Designing a helical minibinder against a Streptomyces WXG100 protein

A tryptophan in a loop between two helices is the most distinctive residue of this site, and it supplies the W in the family name of the target, a WXG100 type VII secretion protein from Streptomyces. From that loop, a long surface of aliphatic and aromatic side chains runs along the helices, bordered by charged residues.

Target sequence: MTQRDATEGGSEERIPPGAEPSEVIYGNPSDIDDLAVKLRAYAGAFKTGRDQLDALMLMDWTGAGSEAFEQATRKLPRELESAKTYFTAAASALDSYADKLRSVQKRVKPITEDADAARAASKKYWKDYNDYIAAENRGDDPLPERPPKDDPGLAALEVATSSCTSWRASCSPS

Starting binder sequence: MKSNKKLLKAIKKVAKAFEEILDEVIEKLEKIKKQNPDNPEIEEILKAFKKLKKNRKKVIKEL

Predicted structure:
Amino acid sequence: MTQRDATEGGSEERIPPGAEPSEVIYGNPSDIDDLAVKLRAYAGAFKTGRDQLDALMLMDWTGAGSEAFEQATRKLPRELESAKTYFTAAASALDSYADKLRSVQKRVKPITEDADAARAASKKYWKDYNDYIAAENRGDDPLPERPPKDDPGLAALEVATSSCTSWRASCSPS
Amino acid sequence: MKSNKKLLKAIKKVAKAFEEILDEVIEKLEKIKKQNPDNPEIEEILKAFKKLKKNRKKVIKEL
């Protein structure tokens, strides 16, 4: 009944068994780094192209141009400068995100290990619980140690999953 | 004195290279957007590059 409202967080899936950090914190920082390098290389090319066009436009030249040609000679150098600036800014934003993503993926690695340990503890709990029930049904005396009422492995898995969700939220740029 | 034909050729070459760079960047940003669904800033960066491409294509067409 009330669990319907408690599940509004649709990304509360438990950490998968044997999860790699990239399977819980999505993204490939190397691909982002590669694009940022290319963006900066292109920004350099735009500067070179603008400088070359400016040098050509300072020369004495002859012949009539169309209106579109004259507008392009005024506008293209400005567009190349704007593109240089924007490509540089985009590269910096991507670098920042790649660094954050890499850092968070590193920080969640021990959390994925904790989730695996939690699953092992849950498996042991259910084995011990079943062994206890079987001994009770046989009438064994003395009975083995009674397992805890609640599965401690499941509780630990929920803690690990909640920690991972918090780290995932920290990857949002600002 | 220099012929405006040479200047026009240089302008067209630079404009074509610029459009090709924008196409490559947009393609790579689309891939990164798919890989990073939790980052809305990548979508804003992609939108800005697409707008720049649209404006460039109009200018080239008028040459």

The binder had 63 residues folded into two helices. Its N-terminus lay beside the target's Trp61, and its connecting loop lay at the far end of the site, near the target's Tyr97. All structures and outcomes here are computed predictions, and none was measured. A script chose the substitutions, all in the binder, and each variant was compared with the baseline, meaning the best design up to that point.

1. N36E was far inferior to the starting design by the score. Asn36, in the binder's connecting loop, had hydrogen-bonded to the target's Tyr97, and glutamate kept that bond while also reaching Gly27. However, the binder's neighboring Gln35 lost its hydrogen bonds to the target's Gly27 and Asp31, and the salt bridge from binder Glu24 to target Lys38 disappeared. The longer, charged side chain may have shifted the loop enough to disturb its neighbors.

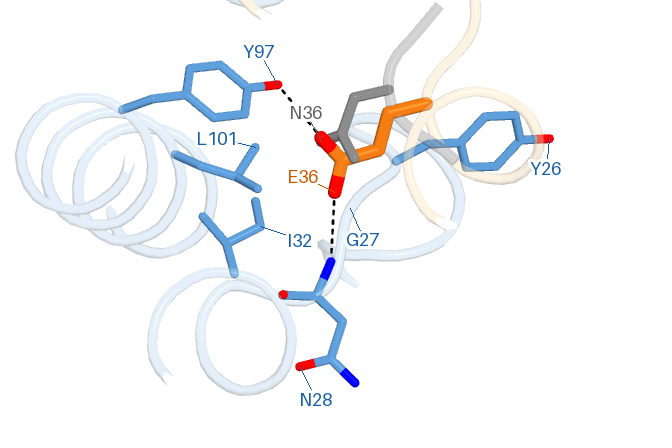
N36E near the target's Gly27 and Tyr97, with the old side chain in gray, the new one in orange and target residues in blue. Throughout, dashed lines are the polar contacts of just the one model drawn; the text follows the consensus of the predictions, so the two can differ.

2. With I45K, predicted affinity decreased sharply. Ile45, in the binder's second helix, had only grazed the target's Tyr86, Ala90, Ala93 and Leu94, yet the lysine variant could not be placed reliably on the target. That patch is largely nonpolar and probably offered nothing to compensate a charge.

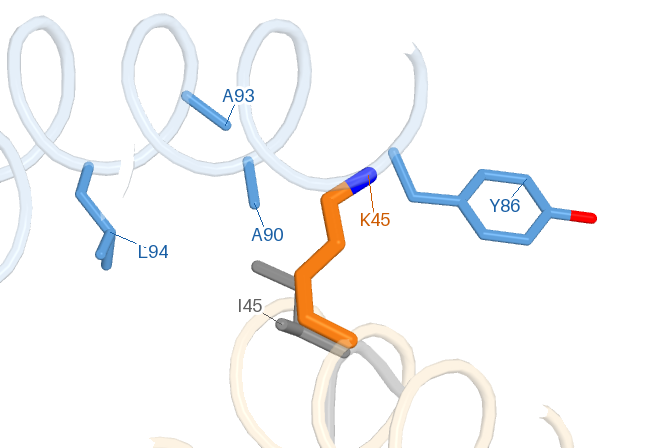
I45K beside the target's Tyr86, Ala90, Ala93 and Leu94.

3. L7W+E24I also brought a large decrease in predicted affinity. In the binder's first helix, Leu7 had nestled among the target's Leu56, Met57, Trp61 and Phe69, while Glu24 had made polar contacts with Lys38 and Tyr42. The variant had no dependable binding geometry. Tryptophan may have been too bulky, and isoleucine cannot make glutamate's polar bonds, but the effects could not be separated.

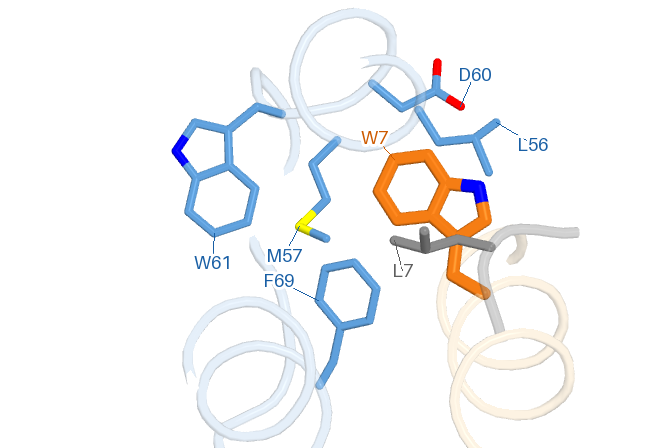
L7W among the target's Leu56, Met57, Trp61 and Phe69.

4. L8F+E41F was superior by the score and became the baseline. In the first helix, Leu8 had touched the target's Phe69, and Phe8 covered Gly65 as well. In the second, Glu41 had made only glancing contact, whereas Phe41 lay against the target's Ala93, Leu94, Tyr97 and Pro173. Flat rings can cover the surface left open by small residues such as glycine and alanine, which plausibly explains the gain, although neither substitution was tested alone.

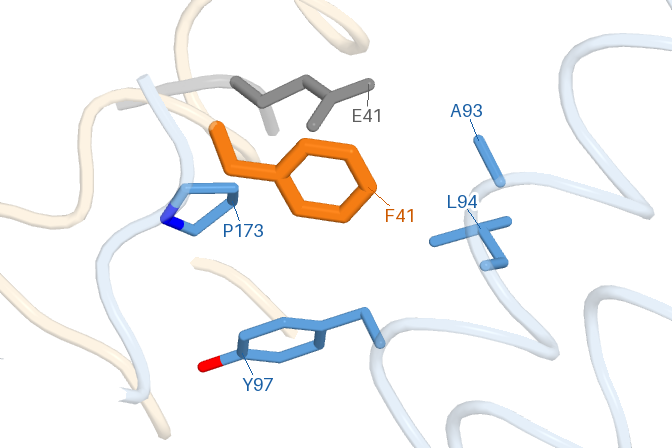
E41F beside the target's Ala93, Leu94, Tyr97 and Pro173.

5. Predicted affinity decreased greatly with N4Y+K6F. Asn4, at the start of the binder's first helix, had hydrogen-bonded to the backbone of the target's Gly63 and Ala64. Tyrosine gave up those bonds and touched Trp61 and Phe69 instead, keeping the main-chain bond to Thr62. Phe6 contacted the target's Trp61 just as Lys6 had. A small amide may suit this loop's exposed backbone better than a ring does, though either substitution could have contributed.

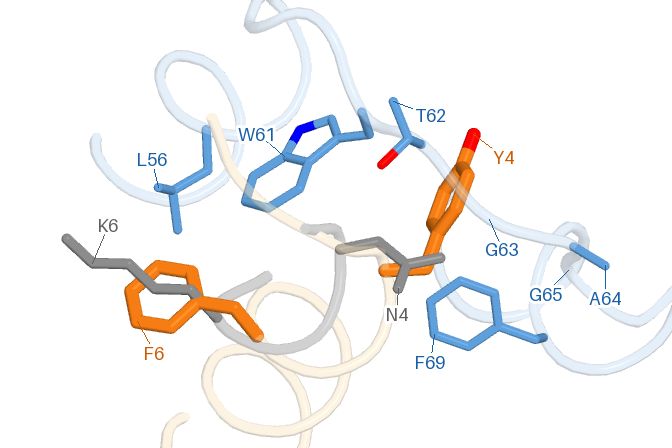
N4Y and K6F near the target's Trp61, Thr62, Gly63, Ala64 and Phe69.

6. S3H was inferior by the score. Ser3, in the binder's N-terminal segment, had brushed the target's Trp61 and Thr62, whereas histidine rested on Met59. The adjacent binder residue, Lys2, lost its contact with Trp61 and its backbone hydrogen bonds to Thr62. The larger side chain seems to have pulled this segment out of register with the target loop.

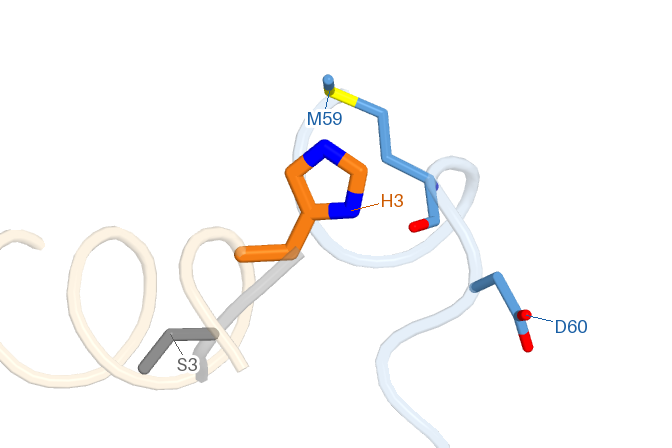
S3H near the target's Met59 and Asp60, with the old binder superimposed on the new pose.

7. E24R+L63M fell far below the baseline by the score. Glu24 had hydrogen-bonded to the target's Tyr42, which arginine scarcely reached. At the binder's C-terminus, methionine kept leucine's contact with the target's Ala72 and exchanged Ala68 for Phe69. The lost bond and a positive charge near the target's Lys38 are plausible causes, but methionine's share is unknown.

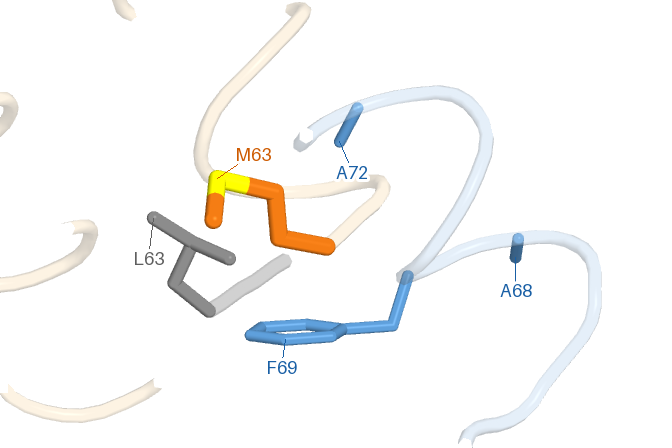
L63M beside the target's Ala68, Phe69 and Ala72.

8. For F8V+I45F, the decrease in predicted affinity was large. Val8 still touched the target's Phe69 but no longer covered Gly65. Phe45 extended isoleucine's contact with the target's Leu94 to Ala90 and Ala93, while the binder's Phe49, one turn along, lost Ala90. Valine may have been too small, or the new ring may have crowded its neighbor.

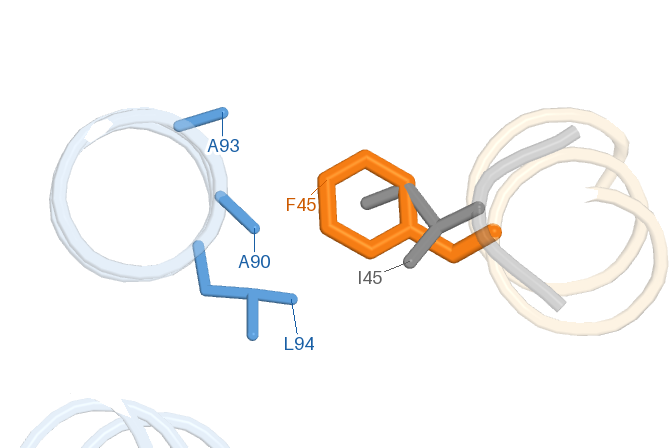
I45F against the target's Ala90, Ala93 and Leu94.

9. I21E+F41L proved much inferior by the score. Ile21, midway along the first helix, had sat among the target's Tyr42, Phe46 and Phe87, and Phe41 had covered the patch around Tyr97. The variant's placement was too uncertain to assign new contacts. A carboxylate in an aromatic cluster is the likelier problem, since burying it strips away water, but the smaller Leu41 may also have mattered.

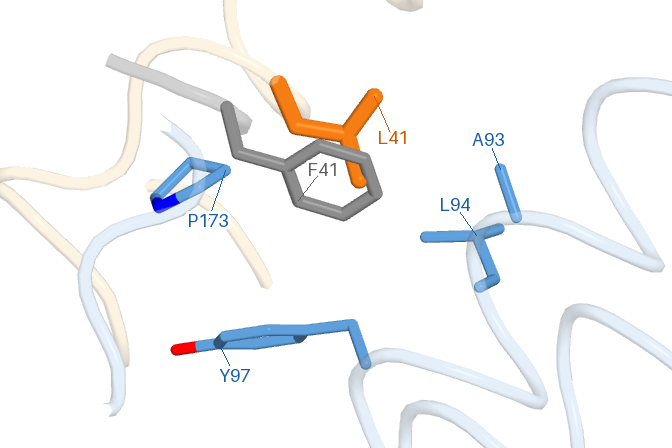
F41L near the target's Ala93, Leu94, Tyr97 and Pro173.

10. V25R+L63V decreased predicted affinity by a wide margin. The binder's Val25 had fitted against the target's Leu39, Tyr42 and Phe87, and its terminal Leu63 against Ala68 and Ala72. No trustworthy complex emerged. Arginine was probably too long and too polar for valine's niche, although it was not tested apart from the terminal substitution.

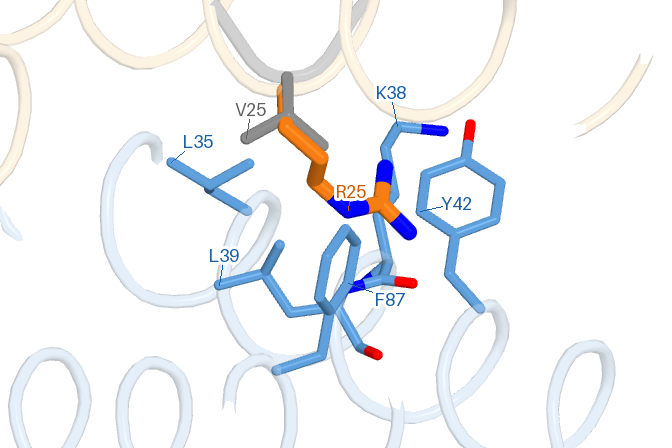
V25R near the target's Leu39, Tyr42 and Phe87, with the variant superimposed on the earlier design's pose.

11. By the score, K6M+E62L was far inferior. Methionine preserved lysine's contact with the target's Trp61. Near the end of the second helix, Glu62 had skimmed the target's Ala68, and leucine merely skimmed Ala68, Gln71 and Lys75. The binder's Lys2 and Asn4 lost hydrogen bonds to the target's Thr62 and Ala64, respectively, but the contacts at the substituted positions did not explain so large a decline.

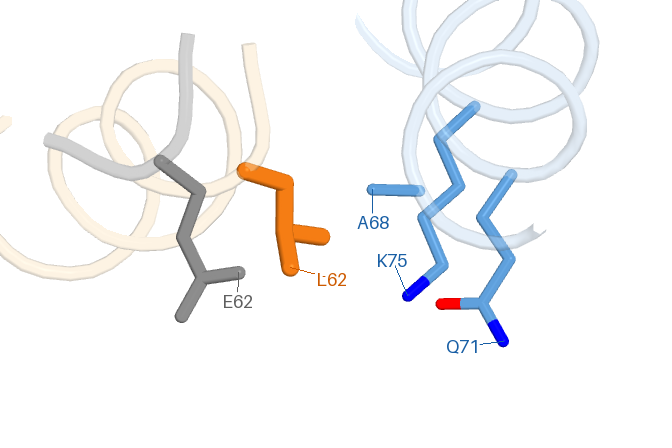
E62L near the target's Ala68, Gln71 and Lys75.

12. L29R caused a steep decrease in predicted affinity. Leu29, late in the first helix, had rested against the target's Leu35, and with arginine the binder's position became uncertain. The surrounding target residues, including Leu39 and Leu94, are hydrophobic and presumably accommodated the charged group poorly.

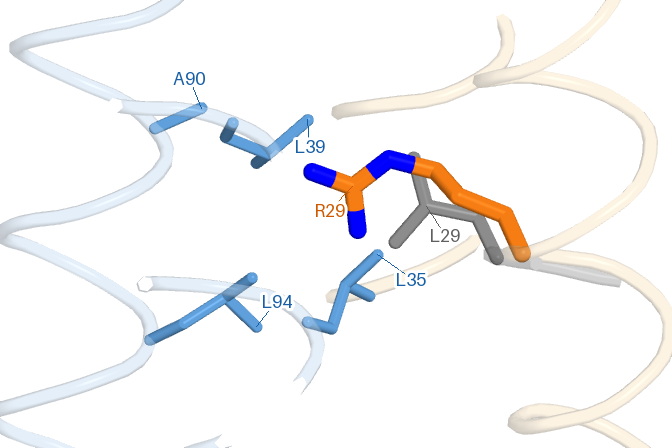
L29R among the target's Leu35, Leu39, Ala90 and Leu94.

13. The variant F49Y+L63F was greatly inferior by the score. Phe49 had anchored the second helix against the target's Leu39, Phe87 and Ala90, while Leu63 had touched Ala68 and Ala72. No reliable arrangement was found for the variant. Tyrosine's hydroxyl may have lacked room or a partner in that nonpolar pocket, or the terminal ring may have fitted badly.

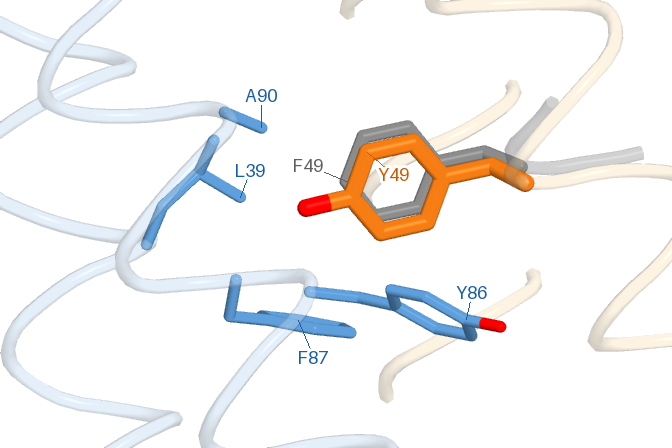
F49Y among the target's Leu39, Tyr86, Phe87 and Ala90.

14. Predicted affinity decreased substantially for M1I+R56P. At the binder's N-terminus, isoleucine was as loosely associated with the target's Asp60 and Thr62 as methionine had been. Arg56 had formed a salt bridge with the target's Glu79, whereas proline made no persistent contact. Proline also lacks the backbone NH needed within a helix, making it the more likely cause.

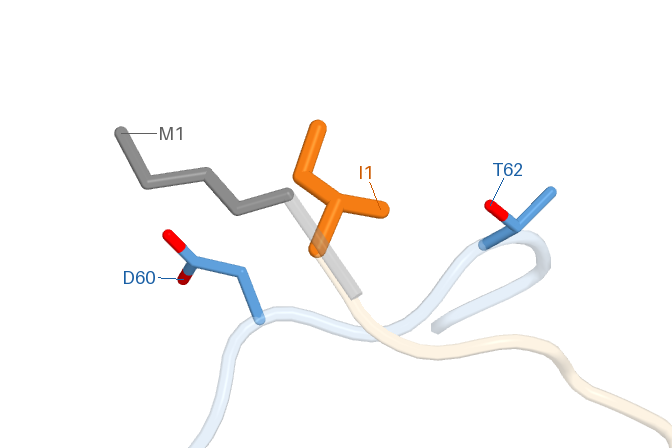
M1I near the target's Asp60 and Thr62.

15. With E24D, predicted affinity increased, and this variant became the baseline. Glu24 had hydrogen-bonded to the target's Tyr42, and aspartate retained the bond while also sitting snugly against that residue. The shorter side chain may have held the same charge in a better position, with less flexibility to lose on binding.

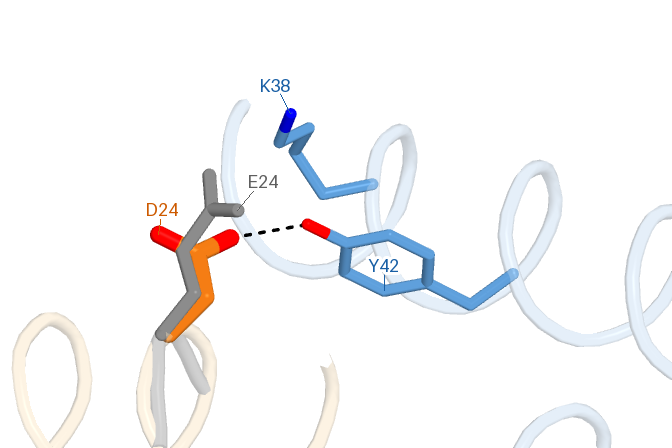
E24D beside the target's Lys38 and Tyr42.

16. I11T+F18K was inferior by the score, and by a long way. Both positions face the target from the first helix. Ile11 had contacted the target's Leu53, Thr73 and Leu76, whereas threonine hydrogen-bonded to Thr73 and touched Ala72 but lost the leucines. Phe18 had contacted the target's Phe46, Leu80 and Ala83, of which lysine kept only Phe46. The new hydrogen bond apparently could not repay the lost hydrophobic contact.

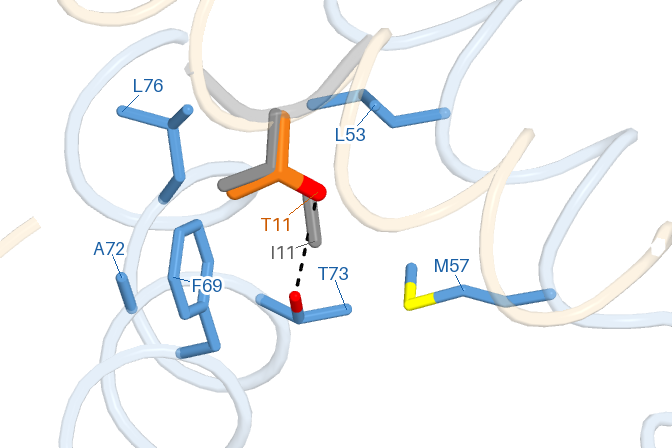
I11T near the target's Leu53, Ala72, Thr73 and Leu76.

17. F18K alone also decreased predicted affinity sharply. This time the binder could not be positioned with any certainty. Lysine at this position was therefore sufficient for a large loss, probably because a flexible, charged chain cannot replace a ring between the target's Phe46 and Leu80. The cost of I11T remained unknown.

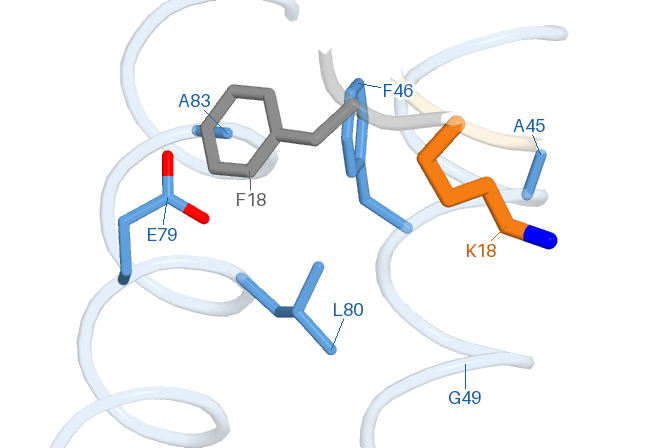
F18K among the target's Phe46, Leu80 and Ala83.

18. L7K+N55H left predicted affinity essentially unchanged, and the baseline was retained. Leu7 had touched the target's Trp61, while lysine lay along Leu56 and Met57, presumably through its methylene groups. In the second helix, Asn55 had had no lasting partner, and histidine hydrogen-bonded to the target's Glu79. The binder's Lys2 lost contacts with the target's Met59, Trp61 and Thr62, so gains and losses may have canceled.

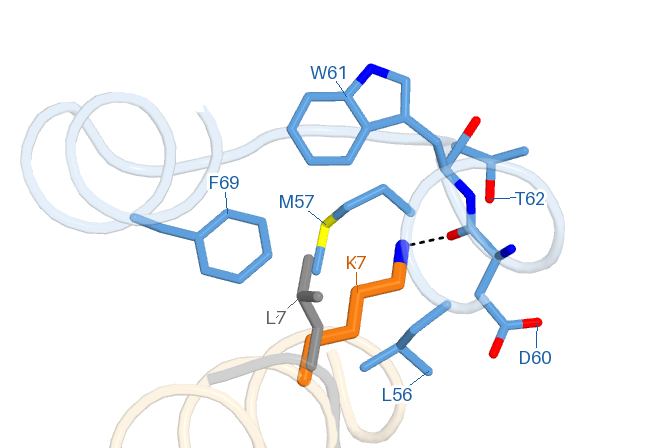
L7K near the target's Leu56, Met57 and Trp61.

19. F8M+D24S scored as far inferior to the baseline. Methionine kept the target's Phe69 but left Gly65 uncovered, as leucine and valine had. Serine kept the hydrogen bond to the target's Tyr42 but lacked aspartate's close fit and charge. Either loss could have mattered, and a new salt bridge from binder Glu62 to target Lys75 did not rescue the variant.

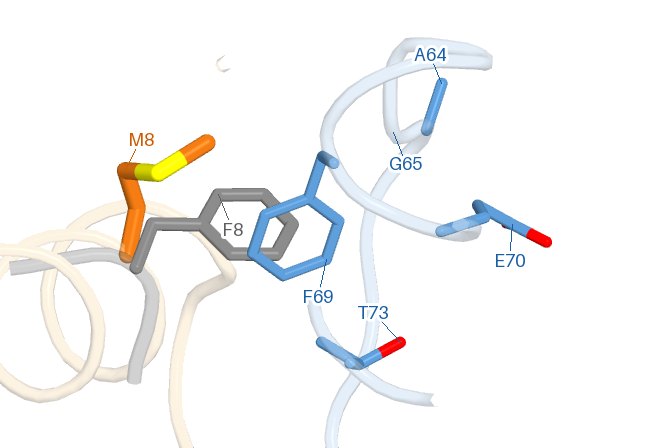
F8M near the target's Gly65, Phe69 and Thr73.

The best design was variant 15, carrying L8F+E41F+E24D. It was far superior to the starting design by the score, and its interface was predicted with confidence.

Final binder sequence: MKSNKKLFKAIKKVAKAFEEILDDVIEKLEKIKKQNPDNPFIEEILKAFKKLKKNRKKVIKEL

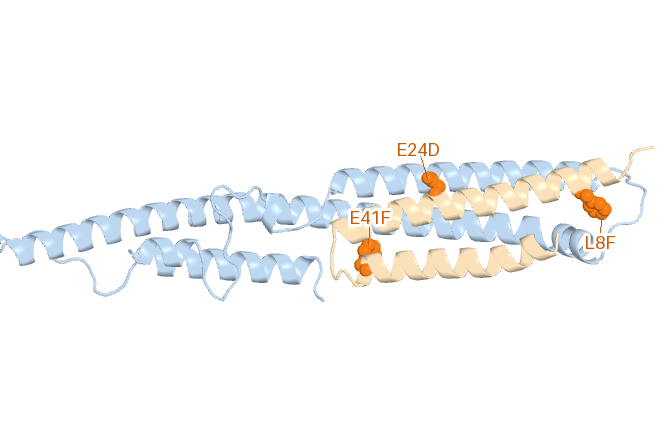
The whole final complex, with the target in pale blue, the binder in pale orange and the side chains that differ from the start as orange spheres.

The predictions favored a continuous hydrophobic face on the binder. Ile11, Val14, Phe18, Ile21, Val25 and Leu29 in the first helix, with Ile45 and Phe49 in the second, covered the target's nonpolar strip, including Leu35, Leu39, Phe46, Leu53, Leu80, Phe87 and Leu94. Charge on this face was disfavored, most clearly at binder positions 18, 29 and 45, where it was tested alone. At the two ends, phenylalanines at binder positions 8 and 41 were favored as a pair, over the target's Gly65 and Phe69 and its Ala93 and Tyr97.

Along the edges, the predictions favored compact polar residues on the binder: Asp24 against the target's Tyr42, Asn36 rather than glutamate beside Tyr97, and Ser3 rather than histidine beside the Trp61 loop. The best design also kept Asn4 bonded to that loop's backbone and Arg56 paired with the target's Glu79. On the weaker evidence of paired substitutions, the predictions argued against proline in the second helix and against bulkier side chains at positions already closely fitted.